Fitting a minibinder to a DUF3047 domain

How does a small helical protein grip a surface made largely of loops? This site mixes exposed aromatic and aliphatic side chains with charged groups and open stretches of backbone. A binder has to cover the greasy parts while compensating any polar group that it takes away from water. Our target is a DUF3047 domain-containing protein from Colletotrichum, possibly just one domain of it, and our binder has 90 residues.

The target sequence is MPWSIARLSLLLALVYLCANGQAREVIGYRVTSKGEAEAINERNVPSRSELFDSKTGNQIGNGVHLVSKPGGWMEIPFRPNWHCVFKADKEKLRAATKLWIPSNQWWSKDTDIRQYIRRYGDPDETLRFSYIDKWKKGKTLQMVIPTEMINKNTLDIFAKCFPSKAELMAYENKKVSWLSWKIIGLPS

The starting binder is MEFSEEKIDEFVDELLEFARSDNLRYQGKDGKIYSVSKEELKKLIKENSEEWKEASKKVDERLEKEGLGPLENHNIALLIAKEFLRRVLK

Here is the predicted structure of the unmutated complex.
Amino acid sequence: MPWSIARLSLLLALVYLCANGQAREVIGYRVTSKGEAEAINERNVPSRSELFDSKTGNQIGNGVHLVSKPGGWMEIPFRPNWHCVFKADKEKLRAATKLWIPSNQWWSKDTDIRQYIRRYGDPDETLRFSYIDKWKKGKTLQMVIPTEMINKNTLDIFAKCFPSKAELMAYENKKVSWLSWKIIGLPS
Amino acid sequence: MEFSEEKIDEFVDELLEFARSDNLRYQGKDGKIYSVSKEELKKLIKENSEEWKEASKKVDERLEKEGLGPLENHNIALLIAKEFLRRVLK
């Protein structure tokens, strides 16, 4: 009897520790330039200049764009394309406000999208989600981490980049199921 | 580095999705604005890969000189496509 109780208690402790052992989880993937990839790999932390935000039209506003699986956004023909994985602290990720950006907000100025987000949370600390405006359903999803959230590293991100998709997939191959996350609103 | 025709087609589709247009607008050497269809861009890239590589080098040199470090691939891709079109068309 005492030995059986001790073994059960040890087993329960091991299961508890394994269930709570992961400090970070995969949140998404990015395809990028050699320059950004090397900068990320120096300290395994991403950053984002606001100058880049003003140079592009973004479907759901300014920030770092991720897709949910390796081989994400476009590769540029005839040049190096680096592949990155982003991992966030589990507890900080769980605590973050997450919001589907509805199609009537797509391609609006970031200031208008931020005003919409204020109904639900702080625009600088709210993760933004949508389908990529190409097909309605069954298509590629995106997550945008706002520029300030990246630069403050609110999610305690660990990021790592590889010179090819194959090398990334040998390191990490998990597909992220954003549809299973607690995200405010309806998928669009 | 070689890209299949299918990969070039996918790239152009994604690029034009980012640009929110069926056509890519670019400024020609004469300063005027021209427009190229998605299908024409696909054909041009497939037929002019060396000019694409040169356009890519030119954009990288410009970004380095301007101190605009790492940009998003889709932003860099737009710059390259516009430079490319200026080289092969106008």
């Amino acid at each position: 009897m005492p030995w059986s109780i001790a073994r059960l208690s040890l087993l329960l402790a091991l299961v508890y520790l394994c269930a709570n052992g992961q400090a970070r989880e995969v949140i998404g993937y990015r395809v990028t330039s050699k320059g950004e990839a090397e900068a990320i790999n120096e300290r395994n932390v991403p950053s984002r200049s606001e100058l880049f935000d003003s140079k592009t039209g973004n479907q759901i506003g300014n920030g770092v764009h991720l897709v949910s699986k390796p081989g994400g956004w476009m590769e540029i023909p005839f040049r190096p394309n680096w592949h990155c994985v982003f991992k966030a602290d589990k507890e900080k990720l769980r605590a973050a406000t997450k919001l589907w950006i509805p199609s009537n907000q797509w391609w609006s100025k970031d200031t208008d999208i931020r005003q919409y987000i204020r109904r639900y949370g702080d625009p600088d600390e709210t993760l933004r989600f949508s389908y990529i405006d190409k097909w309605k359903k069954g298509k590629t999803l995106q997550m945008v981490i706002p520029t300030e959230m990246i630069n403050k590293n609110t999610l305690d991100i660990f990021a790592k980049c590889f010179p090819s998709k194959a090398e990334l997939m040998a390191y990490e191959n998990k597909k992220v199921s954003w549809l299973s996350w607690k995200i405010i609103g309806l998928p669009s | 580095m070689e890209f299949s025709e299918e990969k070039i087609d996918e790239f152009v589709d994604e690029l034009l999705e980012f640009a929110r247009s069926d056509n890519l607008r670019y400024q020609g050497k004469d300063g005027k604005i021209y427009s190229v269809s998605k299908e024409e861009l696909k054909k041009l890239i497939k037929e002019n890969s060396e000019e694409w590589k040169e356009a890519s080098k030119k954009v990288d040199e410009r970004l380095e000189k301007e101190g605009l470090g790492p940009l998003e691939n889709h932003n860099i891709a737009l710059l390259i496509a516009k430079e490319f079109l200026r080289r092969v068309l106008k």

Every structure and binding outcome here is a computational estimate, and none has been measured.

In the starting model, the binder's N-terminus and its first, third and fourth helices gather around the target loop from Trp73 to Asn81. The binder loop leading into the fourth helix reaches toward the target's Arg30, Glu36 and Arg48. We compare each mutant with the baseline, the best design up to that point. Mutated residues always belong to the binder, and the partners they touch belong to the target.

We begin with proline in place of Ser56, a third-helix residue that hydrogen bonds to Arg79. The mutation is predicted to weaken binding. Proline only grazes Pro77, Phe78 and Arg79, the binder shifts, and its Ile8 and Ser49 lose contact with the target's Phe78. Proline has no hydroxyl to offer and tends to distort helices, and either could contribute.

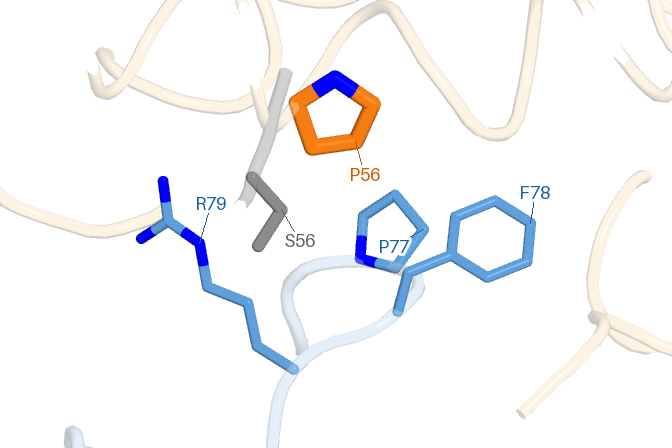
Proline in place of Ser56 beside the target's Pro77, Phe78 and Arg79, with the old side chain gray, the new one orange and target residues blue. Only one of the repeated predictions is pictured each time, with dashes for its possible hydrogen bonds; some don't hold up in repeat predictions, and the text doesn't count them.

Now take glutamate in place of Phe3, methionine in place of Asp60 and glutamate in place of Pro70. Phe3 lies against Ile76, Pro77 and Phe78, Asp60 forms a salt bridge with Arg79, and Pro70 rests on Gly35 and Glu36. This mutant is predicted to be severely damaging. Glu3 keeps only Phe78, Met60 touches Arg79 without pairing its charge, and Glu70 sits near the like-charged Glu36. All three are plausible liabilities, and we cannot separate them.

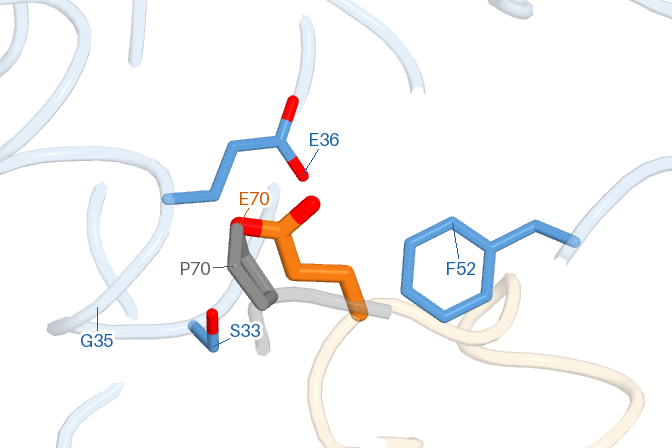
Glutamate in place of Pro70, with the target's Ser33, Gly35, Glu36 and Phe52.

The next mutant has isoleucine in place of Gly69, a loop residue with no steady partner, and aspartate in place of Pro70, which leans on Gly35 and Glu36. The pair is predicted to strengthen binding and becomes the baseline. Ile69 covers Gly35 and Glu36, and its backbone hydrogen bonds to Ser33. Asp70 bonds through its backbone to Arg30 and Arg48, and also to the main chain of the target's Ser49. The loop seems better seated, though the credit belongs to the two mutations together.

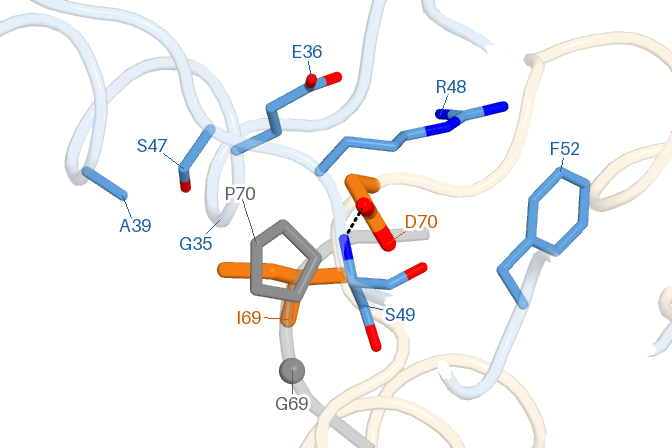
Isoleucine in place of Gly69 and aspartate in place of Pro70, near the target's Gly35, Glu36, Arg48 and Ser49.

Consider alanine in place of Glu17, which pairs with Lys134 from the first helix, along with asparagine in place of Ser56, which now only brushes Arg79. Here the prediction is weaker binding. Asn56 gains a hydrogen bond to Arg79, but Ala17 meets Lys134 with no charge, and the binder's Ile8 leaves the target's Phe78. The new bond apparently does not cover those losses.

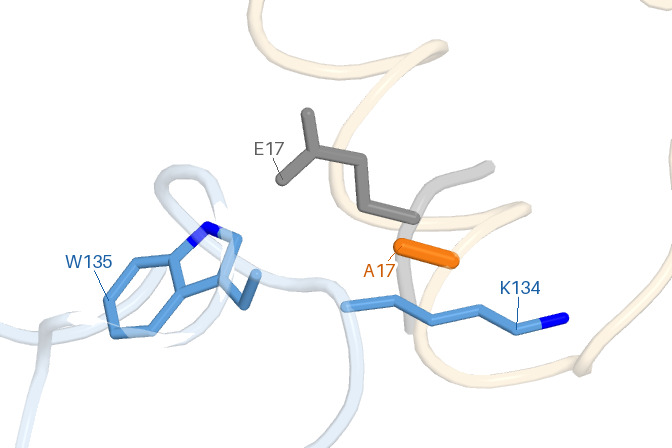
Alanine in place of Glu17, with the target's Lys134 and Trp135.

What about lysine in place of Leu15, a first-helix residue resting on Met74? It is predicted to be damaging. Lysine still touches Met74 and reaches Trp135, but the binder's Phe11 loses the target's Ile76, and its Phe18 loses Met74. A charge probably unsettles this hydrophobic cluster.

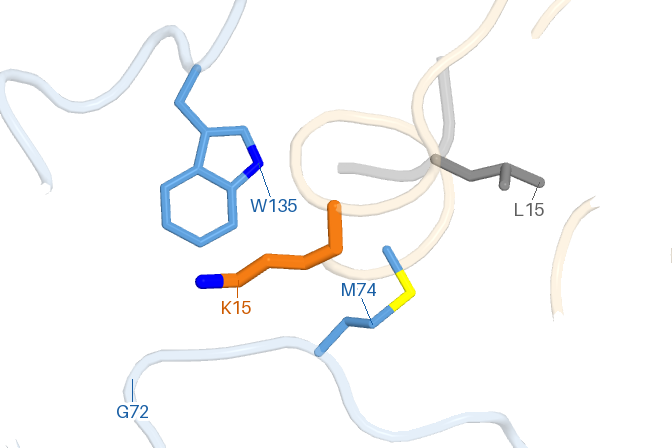
Lysine in place of Leu15 near the target's Met74 and Trp135, with the old binder laid onto the new pose.

We turn to leucine in place of Asp60, the partner of Arg79, and glutamate in place of Asp70, which ties the loop to Arg30, Arg48 and Ser49. These are predicted to weaken binding greatly. No reliable bound arrangement emerges, so there are no contacts to interpret. Leucine cannot form the salt bridge and glutamate may be too long for the loop site, but both explanations are conjecture.

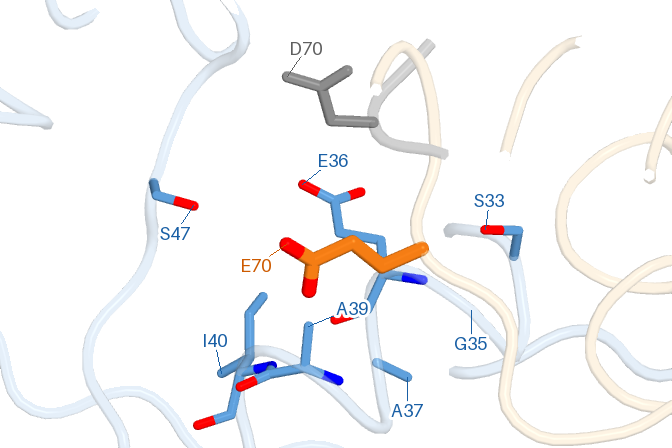
Glutamate in place of Asp70, laid onto the baseline's pose near the target's Ser33, Gly35, Glu36 and Ala39.

Back on the first helix, we put glutamate in place of Leu15, the neighbor of Met74. This is predicted to weaken binding. Glutamate hardly reaches Met74, and the binder's Phe18 and His74 lose that methionine too. Since both signs of charge fare poorly, the position probably needs a nonpolar side chain.

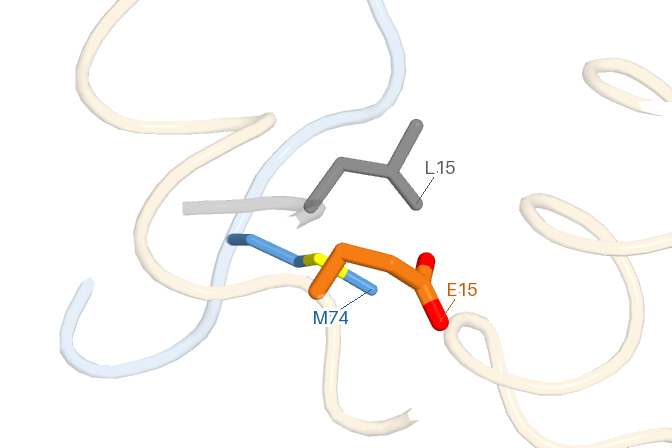
Glutamate in place of Leu15, beside the target's Met74.

Next come tyrosine in place of Arg20, a loop residue that lies on Trp107 and pairs with Asp133, and glutamine in place of Ser56, at the edge of Arg79. The combination is predicted to be very damaging. Tyr20 only skims Trp107 and Lys134. Gln56 bonds to the backbone of Phe78 and presses on Arg79, while the binder's Ile80 loses that arginine. The lost salt bridge or crowding by glutamine could matter, but this mutant cannot tell us which.

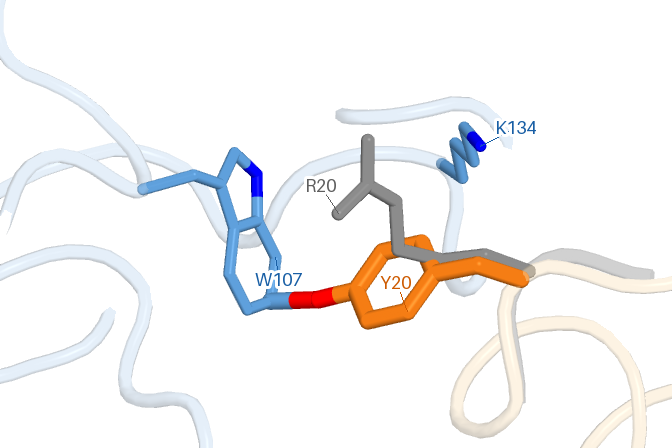
Tyrosine in place of Arg20 near the target's Trp107 and Lys134, with the old binder laid onto the new pose.

Now we have proline in place of Leu15, valine in place of Lys53 and leucine in place of Ala77. The original residues, on three different helices, touch Met74, Phe78 and Ile76 respectively. Predicted binding weakens sharply. Val53 keeps Phe78 and Leu77 adds Met74, but Pro15 scarcely touches that methionine, and the binder's Phe11 loses it. Proline may disrupt the first helix, although the other two mutations could share the blame.

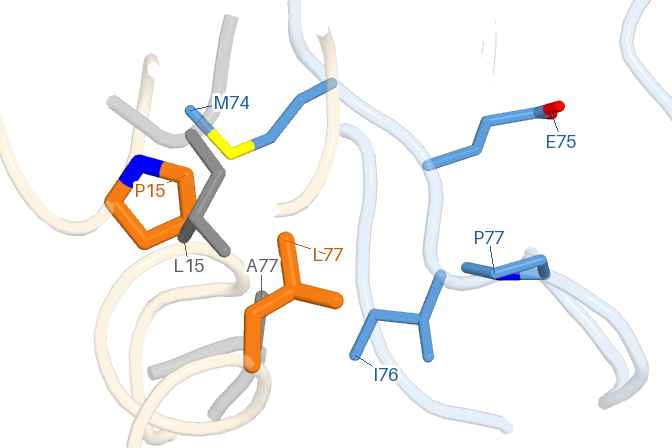
Leucine in place of Ala77 and proline in place of Leu15, along the target's Met74 to Pro77.

Suppose we put glycine in place of Ser56, which brushes Arg79, and glycine in place of Ile69, which covers Gly35 and Glu36 and bonds to Ser33. The result is predicted to be damaging. Both glycines make only marginal contact, and the binder's Asp70 loses its bonds to the target's Arg48 and Ser49. This suggests that isoleucine helps hold its neighbor in position, though glycine may also loosen the third helix.

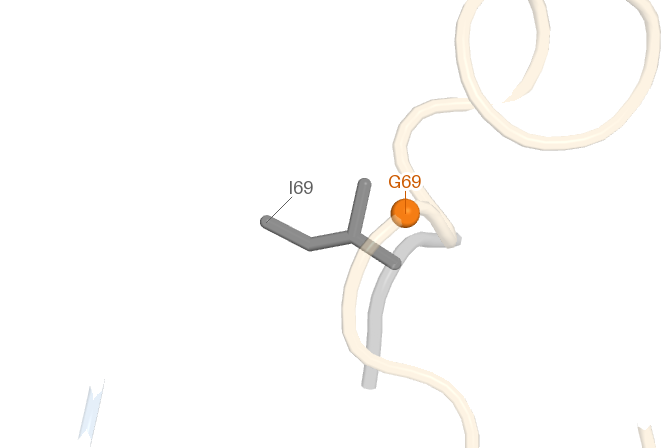
Glycine in place of Ile69, with the old binder laid onto the new pose and no target residue near enough to draw.

Another mutant carries asparagine in place of Phe3, leucine in place of Asp60 and glutamine in place of Glu66. Phe3 covers Ile76 through Phe78, Asp60 pairs with Arg79, and Glu66 just reaches Leu51. The set is predicted to weaken binding drastically, and the model finds no trustworthy placement for the binder. Removing an aromatic contact and a salt bridge from the same target loop is a plausible cause, but we have no contacts to check.

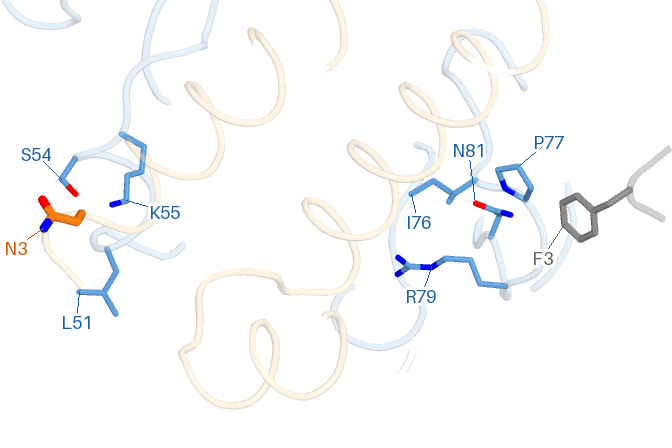
Asparagine in place of Phe3, laid onto the baseline's pose near the target's Ile76, Pro77 and Arg79.

Now consider isoleucine in place of Glu14, tyrosine in place of Trp52 and tyrosine in place of Glu72. Glu14 grazes Met74, and Trp52 lies on Pro77 and Phe78, bonding to the proline's backbone. Glu72 pairs with Arg30 and Arg48 and bonds to His65. The mutant is predicted to be damaging. Ile14 gains packing on Met74 and Trp135, but Tyr52 loses the backbone bond, and Tyr72 abandons the arginines for Val31, Thr32, Ser33, Ile76 and Asn81. The added contacts seem a poor exchange for the polar interactions given up.

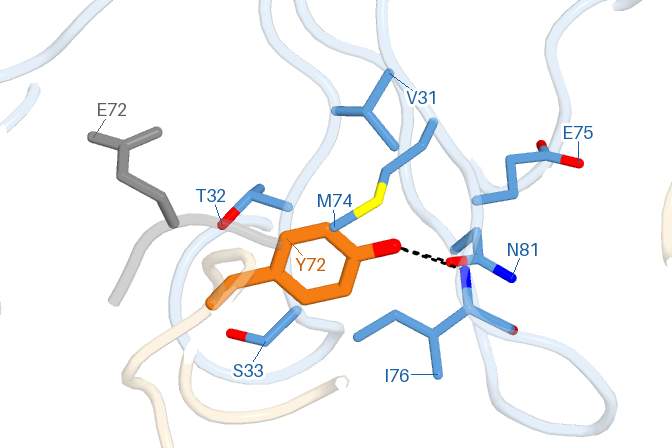
Tyrosine in place of Glu72, among the target's Val31, Thr32, Ser33, Ile76 and Asn81.

We then try tyrosine in place of Glu17, tryptophan in place of Asp60 and serine in place of Asn73. The first two old residues pair with Lys134 and Arg79. Asn73, at the start of the fourth helix, touches Val31, Thr32 and Ile76 and bonds to the backbone of Met74. The prediction is much weaker binding. Tyr17 finds Gln59, Trp107 and Asp133, and Trp60 lies on Ser33 and Arg79, but both salt bridges are gone. Ser73 keeps the backbone bond and adds one to Trp73, yet no longer reaches Val31 or Thr32. Every mutant lacking Asp60 has fared very poorly, which implicates that charge without isolating it.

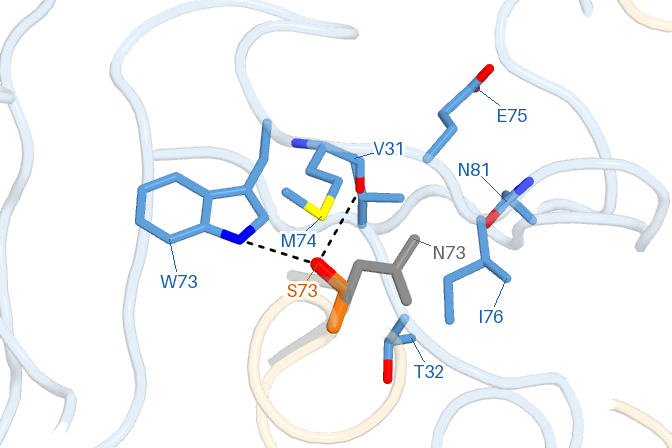
Serine in place of Asn73, with the target's Val31, Thr32, Trp73, Met74 and Ile76.

Take aspartate in place of Ser21, a loop residue without a steady partner, and methionine in place of His74, which touches the target's Met74 from the fourth helix. Together they are predicted to weaken binding. Asp21 also finds no partner. The new methionine contacts the target's Trp73, Met74 and Trp135, while the binder's Phe18 loses the first two, so it may simply displace existing packing.

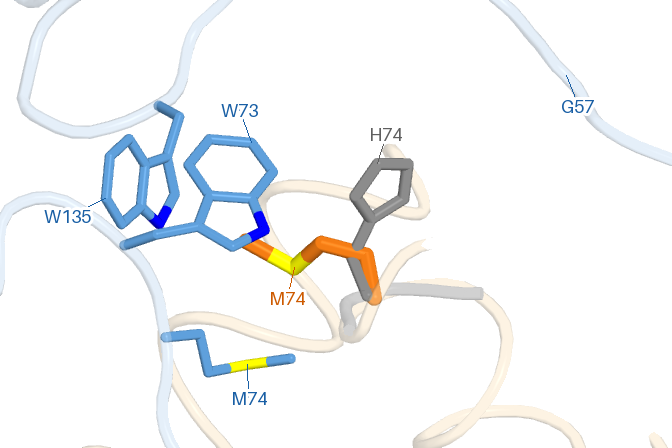
Methionine in place of His74, near the target's Trp73, Met74 and Trp135.

Here is glycine in place of Arg20, the partner of Trp107 and Asp133. It is predicted to be tolerated, with essentially no change, and we keep the baseline. Glycine gives up both interactions and only brushes Lys134, while the binder's Glu17 gains a bond to the backbone of the target's Lys136. The arginine looks dispensable, so its loss alone is unlikely to explain the earlier result with Tyr20 and Gln56.

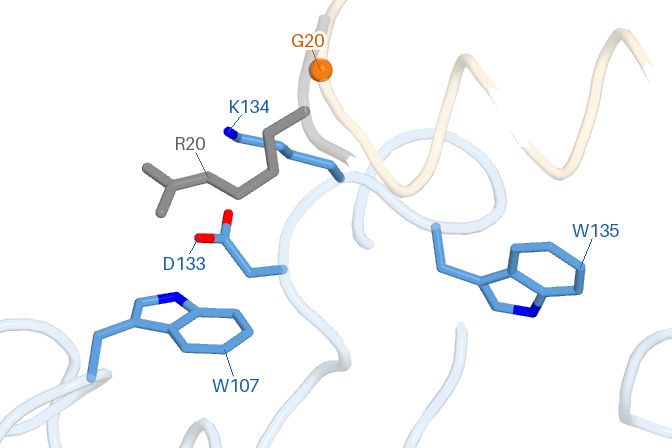
Glycine in place of Arg20, with the target's Trp107, Asp133, Lys134 and Trp135.

Next we combine tyrosine in place of Phe3, threonine in place of Asp22 and glutamine in place of Asn73. Phe3 covers Ile76 through Phe78, Asp22 has no steady contact, and Asn73 sits against Val31, Thr32 and Ile76 while bonding to Met74. This mutant is predicted to be advantageous, and all three mutations enter the baseline. Tyr3 retains Pro77 and Phe78, and Thr22 stays free of the target. Gln73 preserves the asparagine's contacts, adds Trp73 and hydrogen bonds to Asn81. Its longer reach is an attractive explanation, though it is not tested alone.

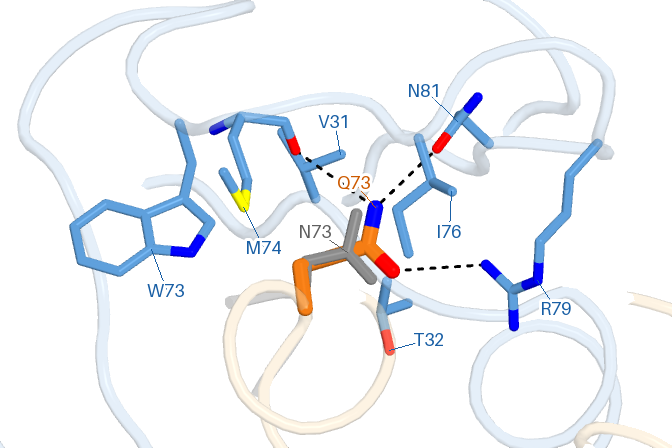
Glutamine in place of Asn73, among the target's Val31, Thr32, Trp73, Met74, Ile76 and Asn81.

Now we put aspartate in place of Glu72, which pairs with Arg30 and Arg48 and bonds to His65. This single mutation is predicted to strengthen binding, and we carry it forward. Aspartate keeps both salt bridges and releases His65. Elsewhere, the binder's Trp52 reaches the target's Ile76, its Ser56 bonds to Arg79 and its His74 meets Trp73. The shorter acid may let the binder settle more snugly while still satisfying the arginines.

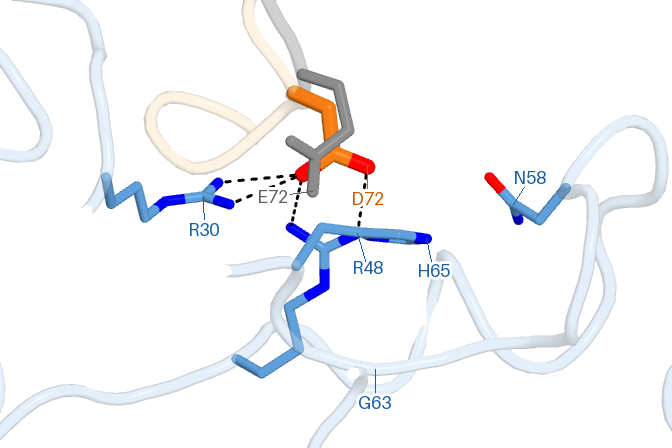
Aspartate in place of Glu72, with the target's Arg30, Arg48 and His65.

From there we try phenylalanine in place of Glu17, tryptophan in place of Asp70 and arginine in place of Gln73. Glu17 now rests on Trp135, Asp70 bonds to Arg30, Arg48 and Ser49, and Gln73 bonds to Met74 and Asn81. These mutations are predicted to be damaging. Phe17 moves to Asp133 and Lys134. Trp70 spreads over Glu36, Ala39, Ser47 and Phe52 but drops the bonds to Arg30 and Ser49, and Arg73 loses Thr32, Trp73 and Asn81. Bulk again seems an inadequate substitute for well-placed polar groups.

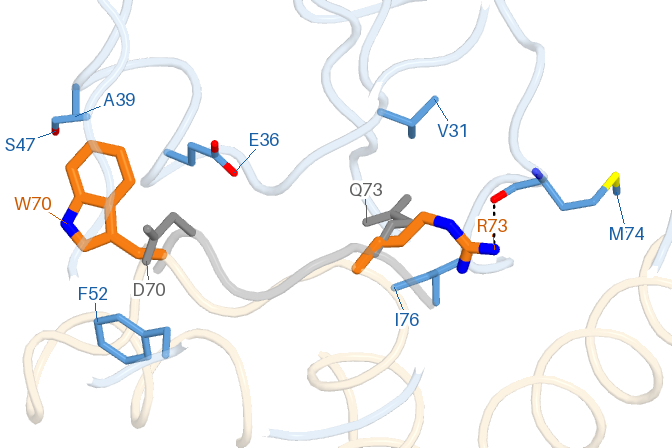
Arginine in place of Gln73 and tryptophan in place of Asp70, near the target's Val31, Glu36, Ala39, Phe52 and Ile76.

The best design overall therefore carries Tyr3, Thr22, Ile69, Asp70, Asp72 and Gln73. It is predicted to bind much more strongly than the starting design, with a confidently modelled interface.

Its sequence is MEYSEEKIDEFVDELLEFARSTNLRYQGKDGKIYSVSKEELKKLIKENSEEWKEASKKVDERLEKEGLIDLDQHNIALLIAKEFLRRVLK

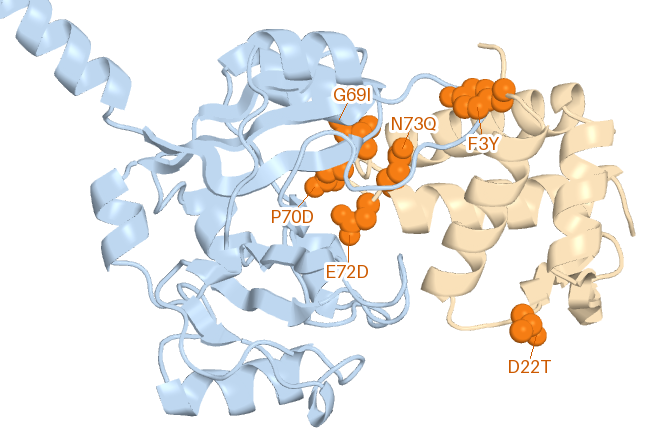
The final complex, with the target pale blue, the binder pale orange and the side chains that differ from the start as orange spheres.

So what does this target want? Against its Met74, Ile76, Pro77 and Phe78, the predictions favor hydrophobic cover, supplied by the binder's Tyr3, Phe11 and Trp52 and apparently supported by Leu15. For the target's arginines they favor short acids, with binder Asp60 facing Arg79 and Asp72 facing Arg30 and Arg48. They also favor isoleucine and aspartate together at binder positions 69 and 70, glutamine at 73 reaching the target's Met74 backbone and Asn81, and serine retained at 56. Of these, the preferences at 15, 56 and 72 have support from single mutations, and the others rest on combined changes or modelled contacts.

The binder's Arg20 appears optional. The predictions argue against charge at position 15, proline in the contacting helices, glutamate at 70, and trading the arginine-facing acids for larger hydrophobic side chains.